# A minibinder against a MerR family transcriptional regulator

The target is a MerR family transcriptional regulator from Bacillales.

Target sequence: MFTIGQVAKEVGLNIGAVRFYESRGLLEPAARDEHNNRLYTNQEIKWLIFIKCLRETGMSVQEIKKYRNLVNVGTSTLPERIELIQNQKQKLLDEIEEKKSQLIHLDNKLERYFRGENY

Starting binder sequence: SEELRRILEEARELEKYGLVGGTPFANDDPDTLREQAEAQSDDMPPEARALLQSIVDRLLERKRRAAQ

Predicted complex (target, then binder):
């Protein structure tokens, strides 16, 4: 089992972020030791990595809470969970396409310079 | 927008202090933005705390403009 500091380091979050997600009901420790210290397993690490991914794509804390609640209900919510992840995937694909467009503009500018053109 | 892009680039500078890239996001409500920043600031040096507060202030201002 892992301490909060070990989990934060493993996932690449600060301890305050892990505590914040716990306070918002997105995370629970797997156990507590005899000193009441929070203990976590690999399962919480994998879940935090997924939270971090969802946050990086712009998903709000409230939306992640909704996703977790759907998971807790069970398999009947699988279509809703799939739709949620597909929407997040589409947002990421749109960002990638925007970056590709920007790259094309830079490539075109470089090609004009290599031909000896000036602005 | 260029303003949001710059805010998110500055937020990425805080990733080495454990801030999730591009967080706090404009998609969080104002109370969530403030609460998350308060929770994470204790683990940061003063310069990083100041940058985080600047990011949060600018995101909150953008939300106020969008609500008008």
């Amino acid at each position: 089992m892992f301490t909060i500091g070990q989990v934060a380091k493993e996932v690449g979050l600060n301890i305050g972020a892990v505590r914040f997600y716990e306070s918002r009901g997105l995370l629970e420790p797997a156990a507590r030791d005899e000193h009441n210290n929070r203990l976590y397993t690999n399962q919480e690490i994998k879940w935090l990595i997924f939270i971090k991914c969802l946050r990086e794509t712009g998903m709000s804390v409230q939306e992640i809470k909704k996703y977790r609640n759907l998971v807790n209900v069970g398999t009947s919510t699988l279509p809703e969970r799939i739709e949620l992840i597909q929407n997040q995937k589409q947002k990421l694909l749109d960002e990638i396409e925007e970056k590709k467009s920007q790259l094309i503009h830079l490539d075109n500018k470089l090609e004009r310079y290599f031909r000896g053109e000036n602005y | 927008s260029e303003e949001l892009r710059r805010i998110l680039e500055e937020a990425r500078e805080l990733e080495k202090y454990g801030l999730v890239g591009g967080t706090p996001f404009a998609n969080d409500d104002p109370d969530t933005l403030r609460e998350q920043a308060e929770a994470q600031s204790d683990d940061m040096p003063p310069e990083a705390r100041a940058l985080l507060q600047s990011i949060v202030d600018r995101l909150l201002e953008r939300k106020r403009r969008a609500a008008q």

Each change's effect is inferred from a modelled interface, so structures and outcomes alike are computed, not measured.

## Helix 3 along the target surface

Trial 1 makes p.Gln36Asn in the binder's helix 3, where Gln36 rests against target Phe20 and hydrogen-bonds to target Arg55. Against the target, the variant is predicted to perform worse than its parent, the best design so far. It yields no reliable pose. Asparagine keeps the amide but is a methylene shorter, so it may fall short of the arginine.

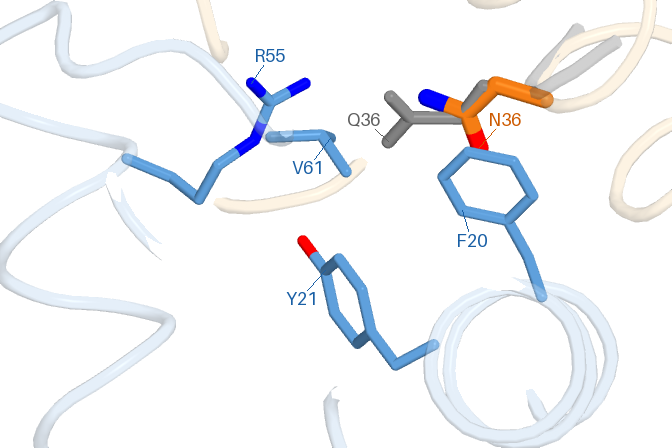
Binder p.Gln36Asn, with the old side chain gray, the new one orange, and target Phe20, Tyr21, Arg55 and Val61 blue. Only one of the repeated predictions is pictured each time, with dashes for its possible hydrogen bonds; a bond that most other predictions lack is treated as absent in the text.

Trial 2 makes p.Thr32Ile, one helical turn earlier. Binder Thr32 hydrogen-bonds to target Arg24 and lies against both that residue and target Val61. With this change, predicted affinity falls, and the parent stays. The model cannot place the variant with confidence. Isoleucine is branched like threonine, but is larger and has no hydroxyl, which suggests that this site prefers a small polar group.

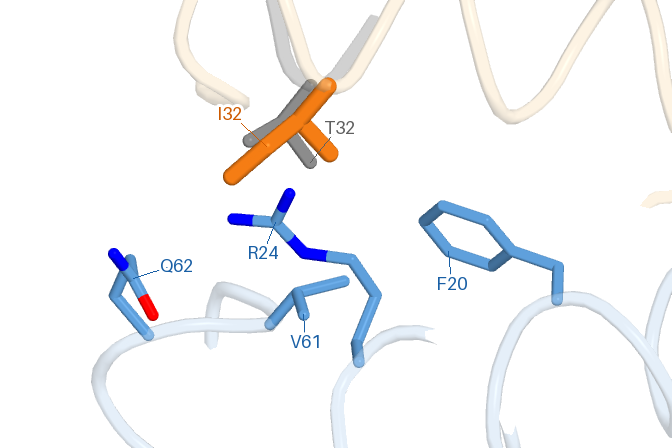
Binder p.Thr32Ile beside target Phe20, Arg24, Val61 and Gln62.

Trial 3 makes p.Gln40Glu. Binder Gln40 hydrogen-bonds to target Asn14 through both backbone and side chain, and sits against target Asn14 and Ala17. The change merits a note because it improves predicted binding, and the variant becomes the parent. Glu40 keeps the packing and the side-chain bond, though not the backbone bond. A carboxylate of nearly the same shape may accept a stronger hydrogen bond from the asparagine amide.

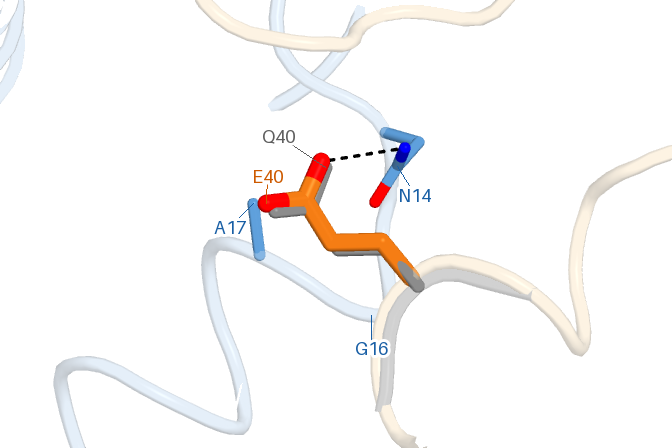
Binder p.Gln40Glu beside target Asn14, Gly16 and Ala17.

Trial 4 applies p.Gln36Asn to the new parent, in which binder Gln36 touches target Phe20 and hydrogen-bonds to target Tyr21 and Arg55. For binding to the target, the computed result is a large loss relative to the parent. No dependable pose emerges. Side-chain length again seems the likely issue, since the amide chemistry is unchanged.

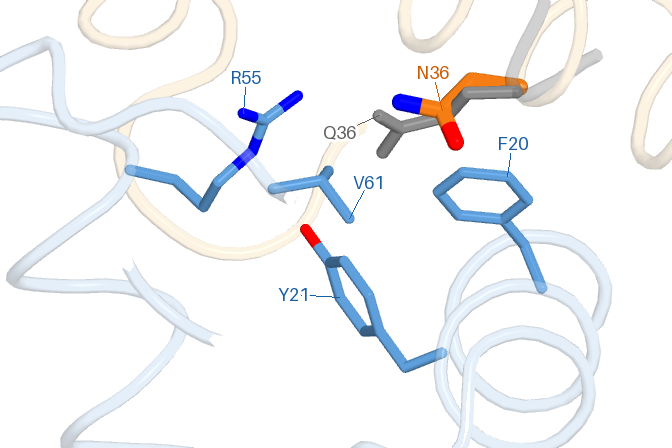
Binder p.Gln36Asn laid onto the earlier design's pose, with target Phe20, Tyr21, Arg55 and Val61.

## The binder's loops and the target's backbone

Trial 5 makes p.Gly18Thr in a binder loop, where Gly18 shares a main-chain hydrogen bond with the backbone of target Asn14. The variant is predicted to perform far worse against the target than the parent. Its placement is too uncertain to give contacts. Glycine allows backbone angles that a beta-branched residue resists, so threonine may distort or crowd the loop.

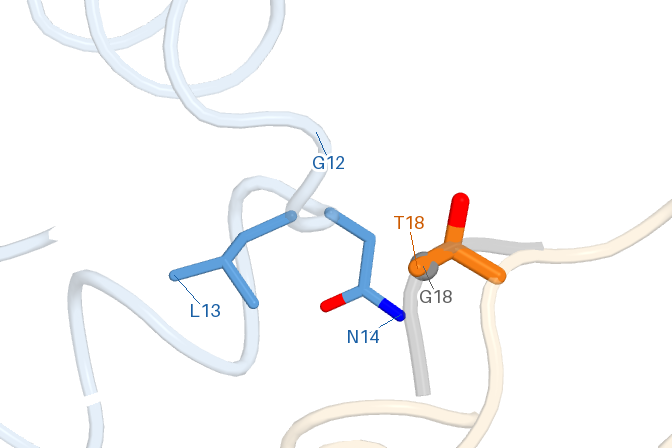
Binder p.Gly18Thr beside target Gly12, Leu13 and Asn14.

Trial 6 makes p.Asp28Phe in the loop before helix 3. Binder Asp28 forms a salt bridge with target Arg55, touches target Ser60 and hydrogen-bonds to the backbone of target Val61. Modified this way, the binder's predicted affinity falls steeply. The model settles on no trustworthy arrangement. A phenyl ring can replace neither polar interaction, and its bulk probably adds to the cost.

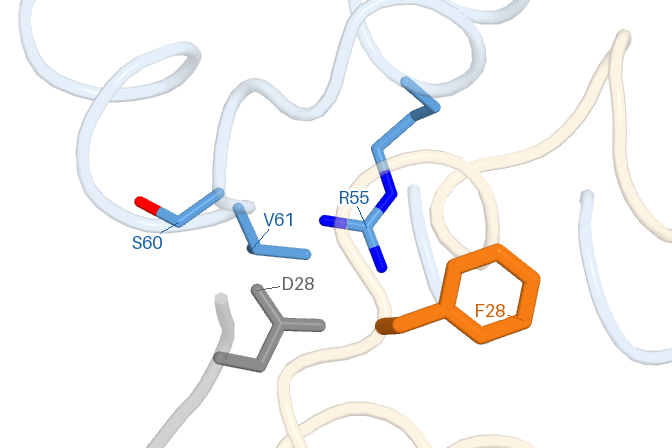
Binder p.Asp28Phe laid onto the earlier design's pose, with target Arg55, Ser60 and Val61.

Trial 7 makes p.Asp43Arg in helix 3, where binder Asp43 hydrogen-bonds to the backbone of target Gly16. The change is of note because it severely impairs predicted binding. There is no reliable pose to inspect. Target Gly16 lies at the start of a helix, where exposed backbone NH groups suit a carboxylate, so a long, positive hydrogen-bond donor is probably a poor match.

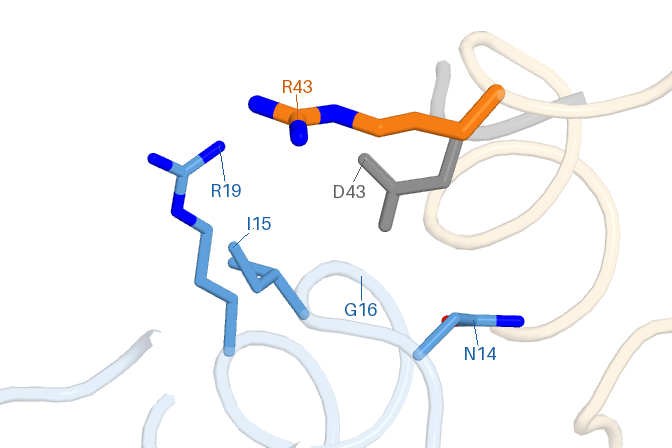
Binder p.Asp43Arg beside target Asn14, Ile15, Gly16 and Arg19.

Trial 8 makes p.Val20Ile at a binder loop position that nestles against target Lys52, Arg55 and Glu56. Predicted binding comes out at parity with the parent, which is retained. Ile20 keeps those neighbours and reaches target Leu13. Elsewhere, binder Thr23 gains contact with target Gly58, while binder Gly18 loses its bond to target Asn14. The site appears to accommodate an extra carbon without net benefit.

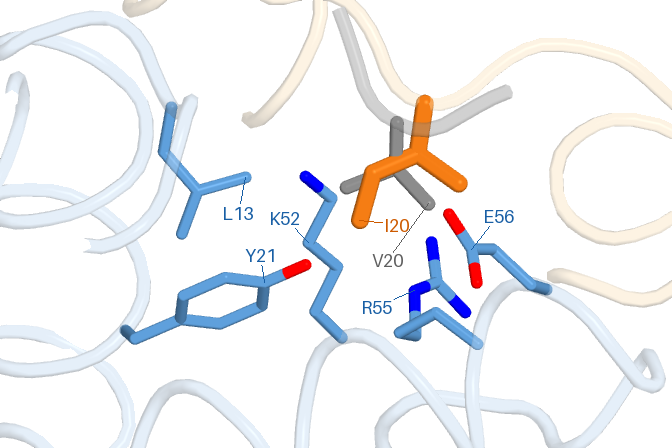
Binder p.Val20Ile among target Leu13, Tyr21, Lys52, Arg55 and Glu56.

## Helices 2 and 3

Trial 9 makes p.Pro24Glu in helix 2, where binder Pro24 leans on target Arg55. Against the target, this variant performs worse than the parent in the prediction. Glu24 makes no consistent target contact. The likely cost is the proline's contact, lost with nothing in return: placing an acid near an arginine does not ensure a salt bridge.

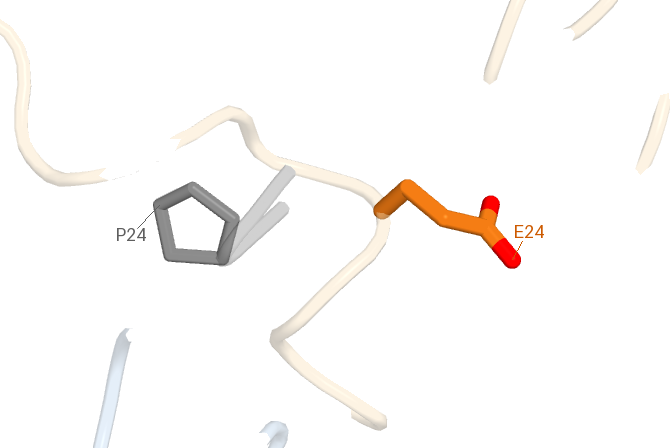
Binder p.Pro24Glu, with the old binder laid onto the new pose and no target residue near enough to draw.

Trial 10 makes p.Ala39Met in helix 3, where binder Ala39 touches only target Gly16. With this change, predicted affinity holds steady, and the parent stays. Met39 spreads over target Gly16, Arg19 and Phe20, and binder Thr23 meets target Gly58. Target Asn14, however, loses its bond to binder Gly18 and its packing with binder Glu40. The gains and losses may cancel, or the flexible side chain may add little.

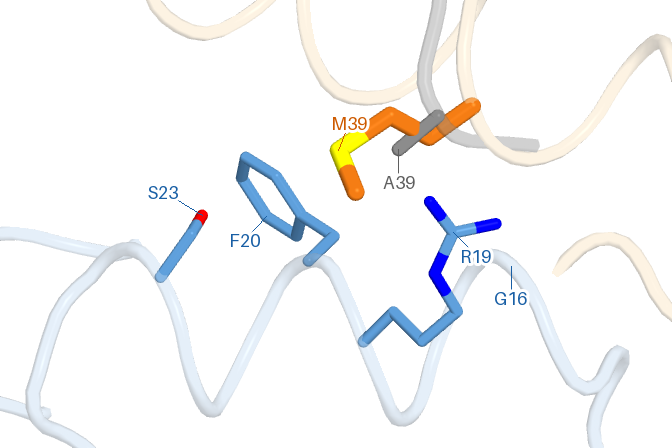
Binder p.Ala39Met beside target Gly16, Arg19, Phe20 and Ser23.

Trial 11 makes p.Glu40Met. Binder Glu40 hydrogen-bonds to target Asn14 and lies against it and target Ala17. The change is instructive because it impairs predicted binding. Met40 touches the same residues but bonds to the asparagine only through its backbone, while binder Thr32 picks up contact with target Phe20. Because the packing survives, the missing polar tip is the probable cause.

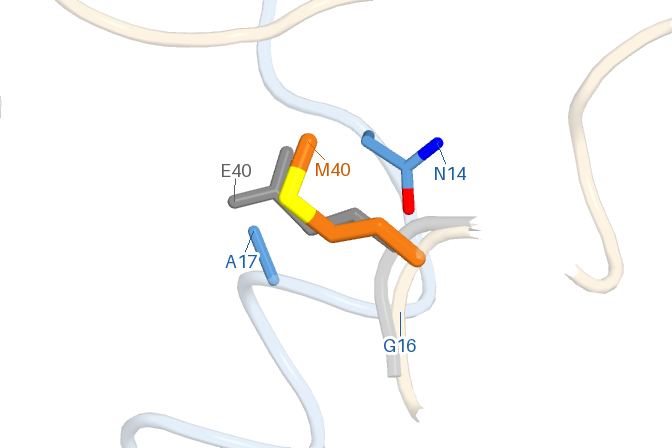
Binder p.Glu40Met beside target Asn14, Gly16 and Ala17.

Trial 12 makes p.Glu40Leu, replacing the same binder glutamate at target Asn14 and Ala17. For binding, the computed result is a large loss relative to the parent, so Glu40 stays. The variant cannot be confidently positioned. Leucine also lacks the polar tip, and its branched shape may fit less easily than the pliable chain of methionine.

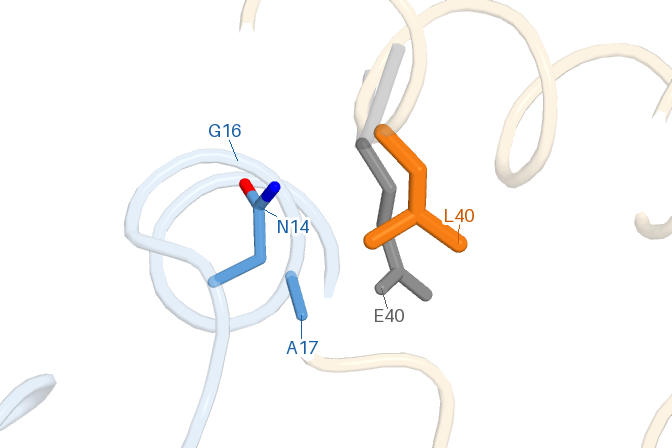
Binder p.Glu40Leu beside target Asn14, Gly16 and Ala17.

Trial 13 makes p.Ala39Tyr, returning to the binder alanine that touches target Gly16. The variant is predicted to perform better against the target than the parent, and replaces it. Tyr39 covers target Gly16, Arg19, Phe20 and Ser23. Binder Thr23 gains contact with target Gly58, and binder Asp43 with target Ile15. A broad, rigid ring may suit this helical surface better than methionine does, and here the contacts at target Asn14 are preserved.

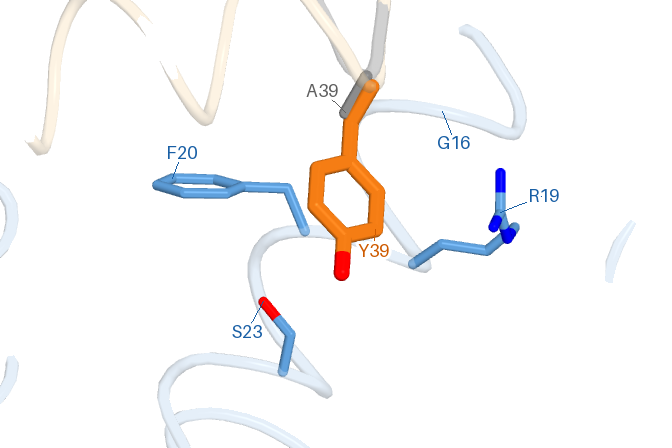
Binder p.Ala39Tyr beside target Gly16, Arg19, Phe20 and Ser23.

## Around target Arg55 and Asn14

Trial 14 makes p.Pro24Gly, removing the binder ring that rests on target Arg55. With this change, predicted affinity rises, and the variant becomes the parent. The Gly24 backbone hydrogen-bonds to both the backbone and the side chain of that arginine. Binder Val20 shifts from target Arg55 to target Leu13, and binder Glu35 gains a bond to target Ser23. Binder Gly18 loses its bond to target Asn14, and binder Asp28 its contact with target Ser60. Glycine probably permits a close main-chain approach that neither proline nor glutamate allows.

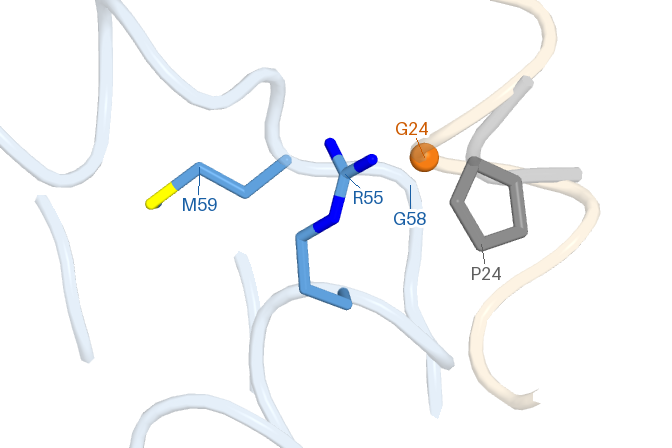
Binder p.Pro24Gly beside target Arg55, Gly58 and Met59.

Trial 15 applies p.Gln36Asn to this parent, where binder Gln36 still touches target Phe20 and bonds to target Arg55. The change deserves a note because it greatly impairs predicted binding. Asn36 holds no lasting target contact and the pose shifts, parting binder Val20 from target Glu56 and binder Thr23 from target Gly58. Losses on three different parents suggest that the reach of glutamine helps seat the whole binder.

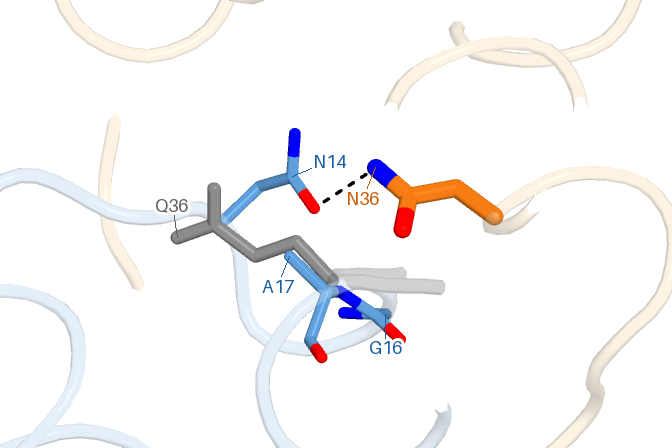
Binder p.Gln36Asn, with the old binder laid onto the new pose, and target Asn14, Gly16 and Ala17.

Trial 16 makes p.Phe25Trp in helix 2, where binder Phe25 only grazes target Arg55. Predicted binding shows a gain over the parent, and the change is carried forward. Trp25 likewise just brushes the arginine, so its own contacts do not explain the result. Binder Gly18 regains its backbone bond to target Asn14, binder Glu40 packs against that residue, and binder Thr23 exchanges packing for a hydrogen bond to the backbone of target Gly58. The larger ring may act indirectly by adjusting the binder's own packing.

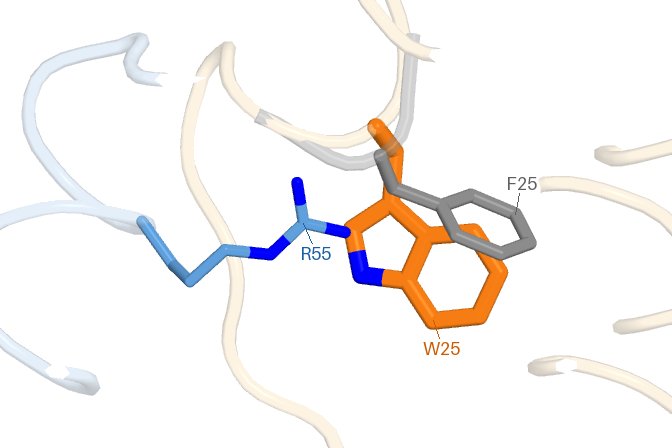
Binder p.Phe25Trp beside target Arg55.

Trial 17 makes p.Gly18Met. The backbone of binder Gly18 now hydrogen-bonds to both the main chain and the side chain of target Asn14. Against the target, the variant is predicted to perform worse than the parent, which stays. Met18 lies against target Gly12, Leu13 and Asn14 but makes neither bond. Other variants lose the main-chain bond without a net penalty, so the results for threonine and methionine may also reflect a need for glycine's small size and flexibility.

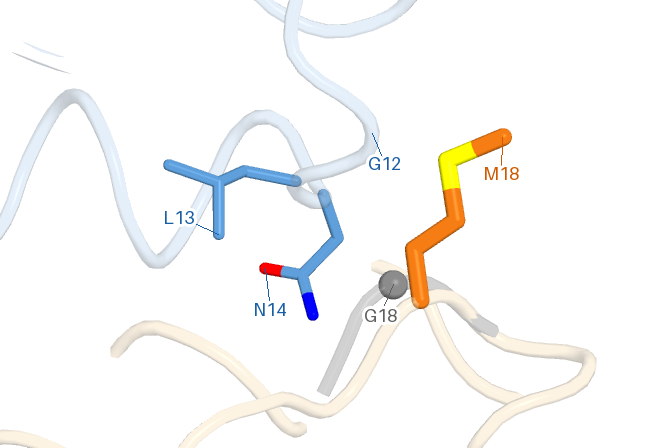
Binder p.Gly18Met beside target Gly12, Leu13 and Asn14.

## The whole interface

The best design is the variant from trial 16, which carries p.Pro24Gly, p.Phe25Trp, p.Ala39Tyr and p.Gln40Glu. Its predicted binding is far better than that of the starting design, and its interface is modelled with confidence.

Final binder sequence: SEELRRILEEARELEKYGLVGGTGWANDDPDTLREQAEYESDDMPPEARALLQSIVDRLLERKRRAAQ

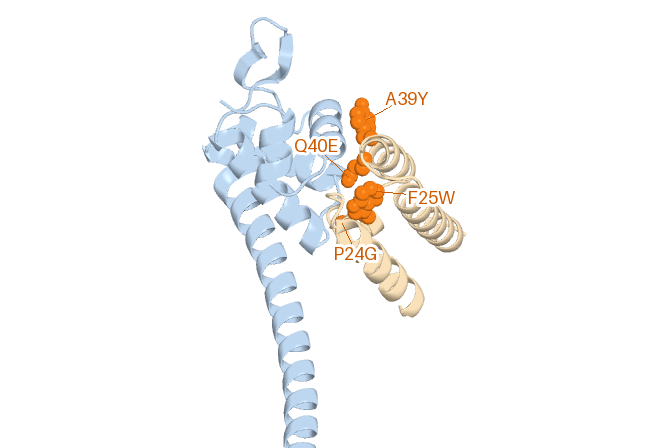
The final complex, with the target pale blue, the binder pale orange, and side chains that differ from the start as orange spheres.

The predictions favor a binder that meets target Arg55 and Asn14 with well-placed polar groups. At the arginine, this means an acid at binder position 28, the full length of glutamine at 36, and glycine at 24 to bring the backbone close. Around the asparagine, it means glycine at binder position 18, glutamate at 40, and aspartate at 43 to cap the helix beginning at target Ile15 and Gly16.

They also favor a small hydroxyl side chain at binder position 32, tyrosine at 39 across target Arg19 and Phe20, and tryptophan at 25, probably as indirect support. Binder position 20 accepts either valine or isoleucine. Binder Tyr17, Thr23, Asn27 and Glu35 make further polar contacts, but no trial tests their importance.

The predictions disfavor shortening binder Gln36, replacing the polar residues at 28, 32 or 40 with hydrophobic ones, reversing the charge at 43, placing glutamate at 24, or adding bulk at 18. On this target, touching more residues is not enough to improve modelled binding, and added bulk appears to help only where the surrounding hydrogen bonds survive.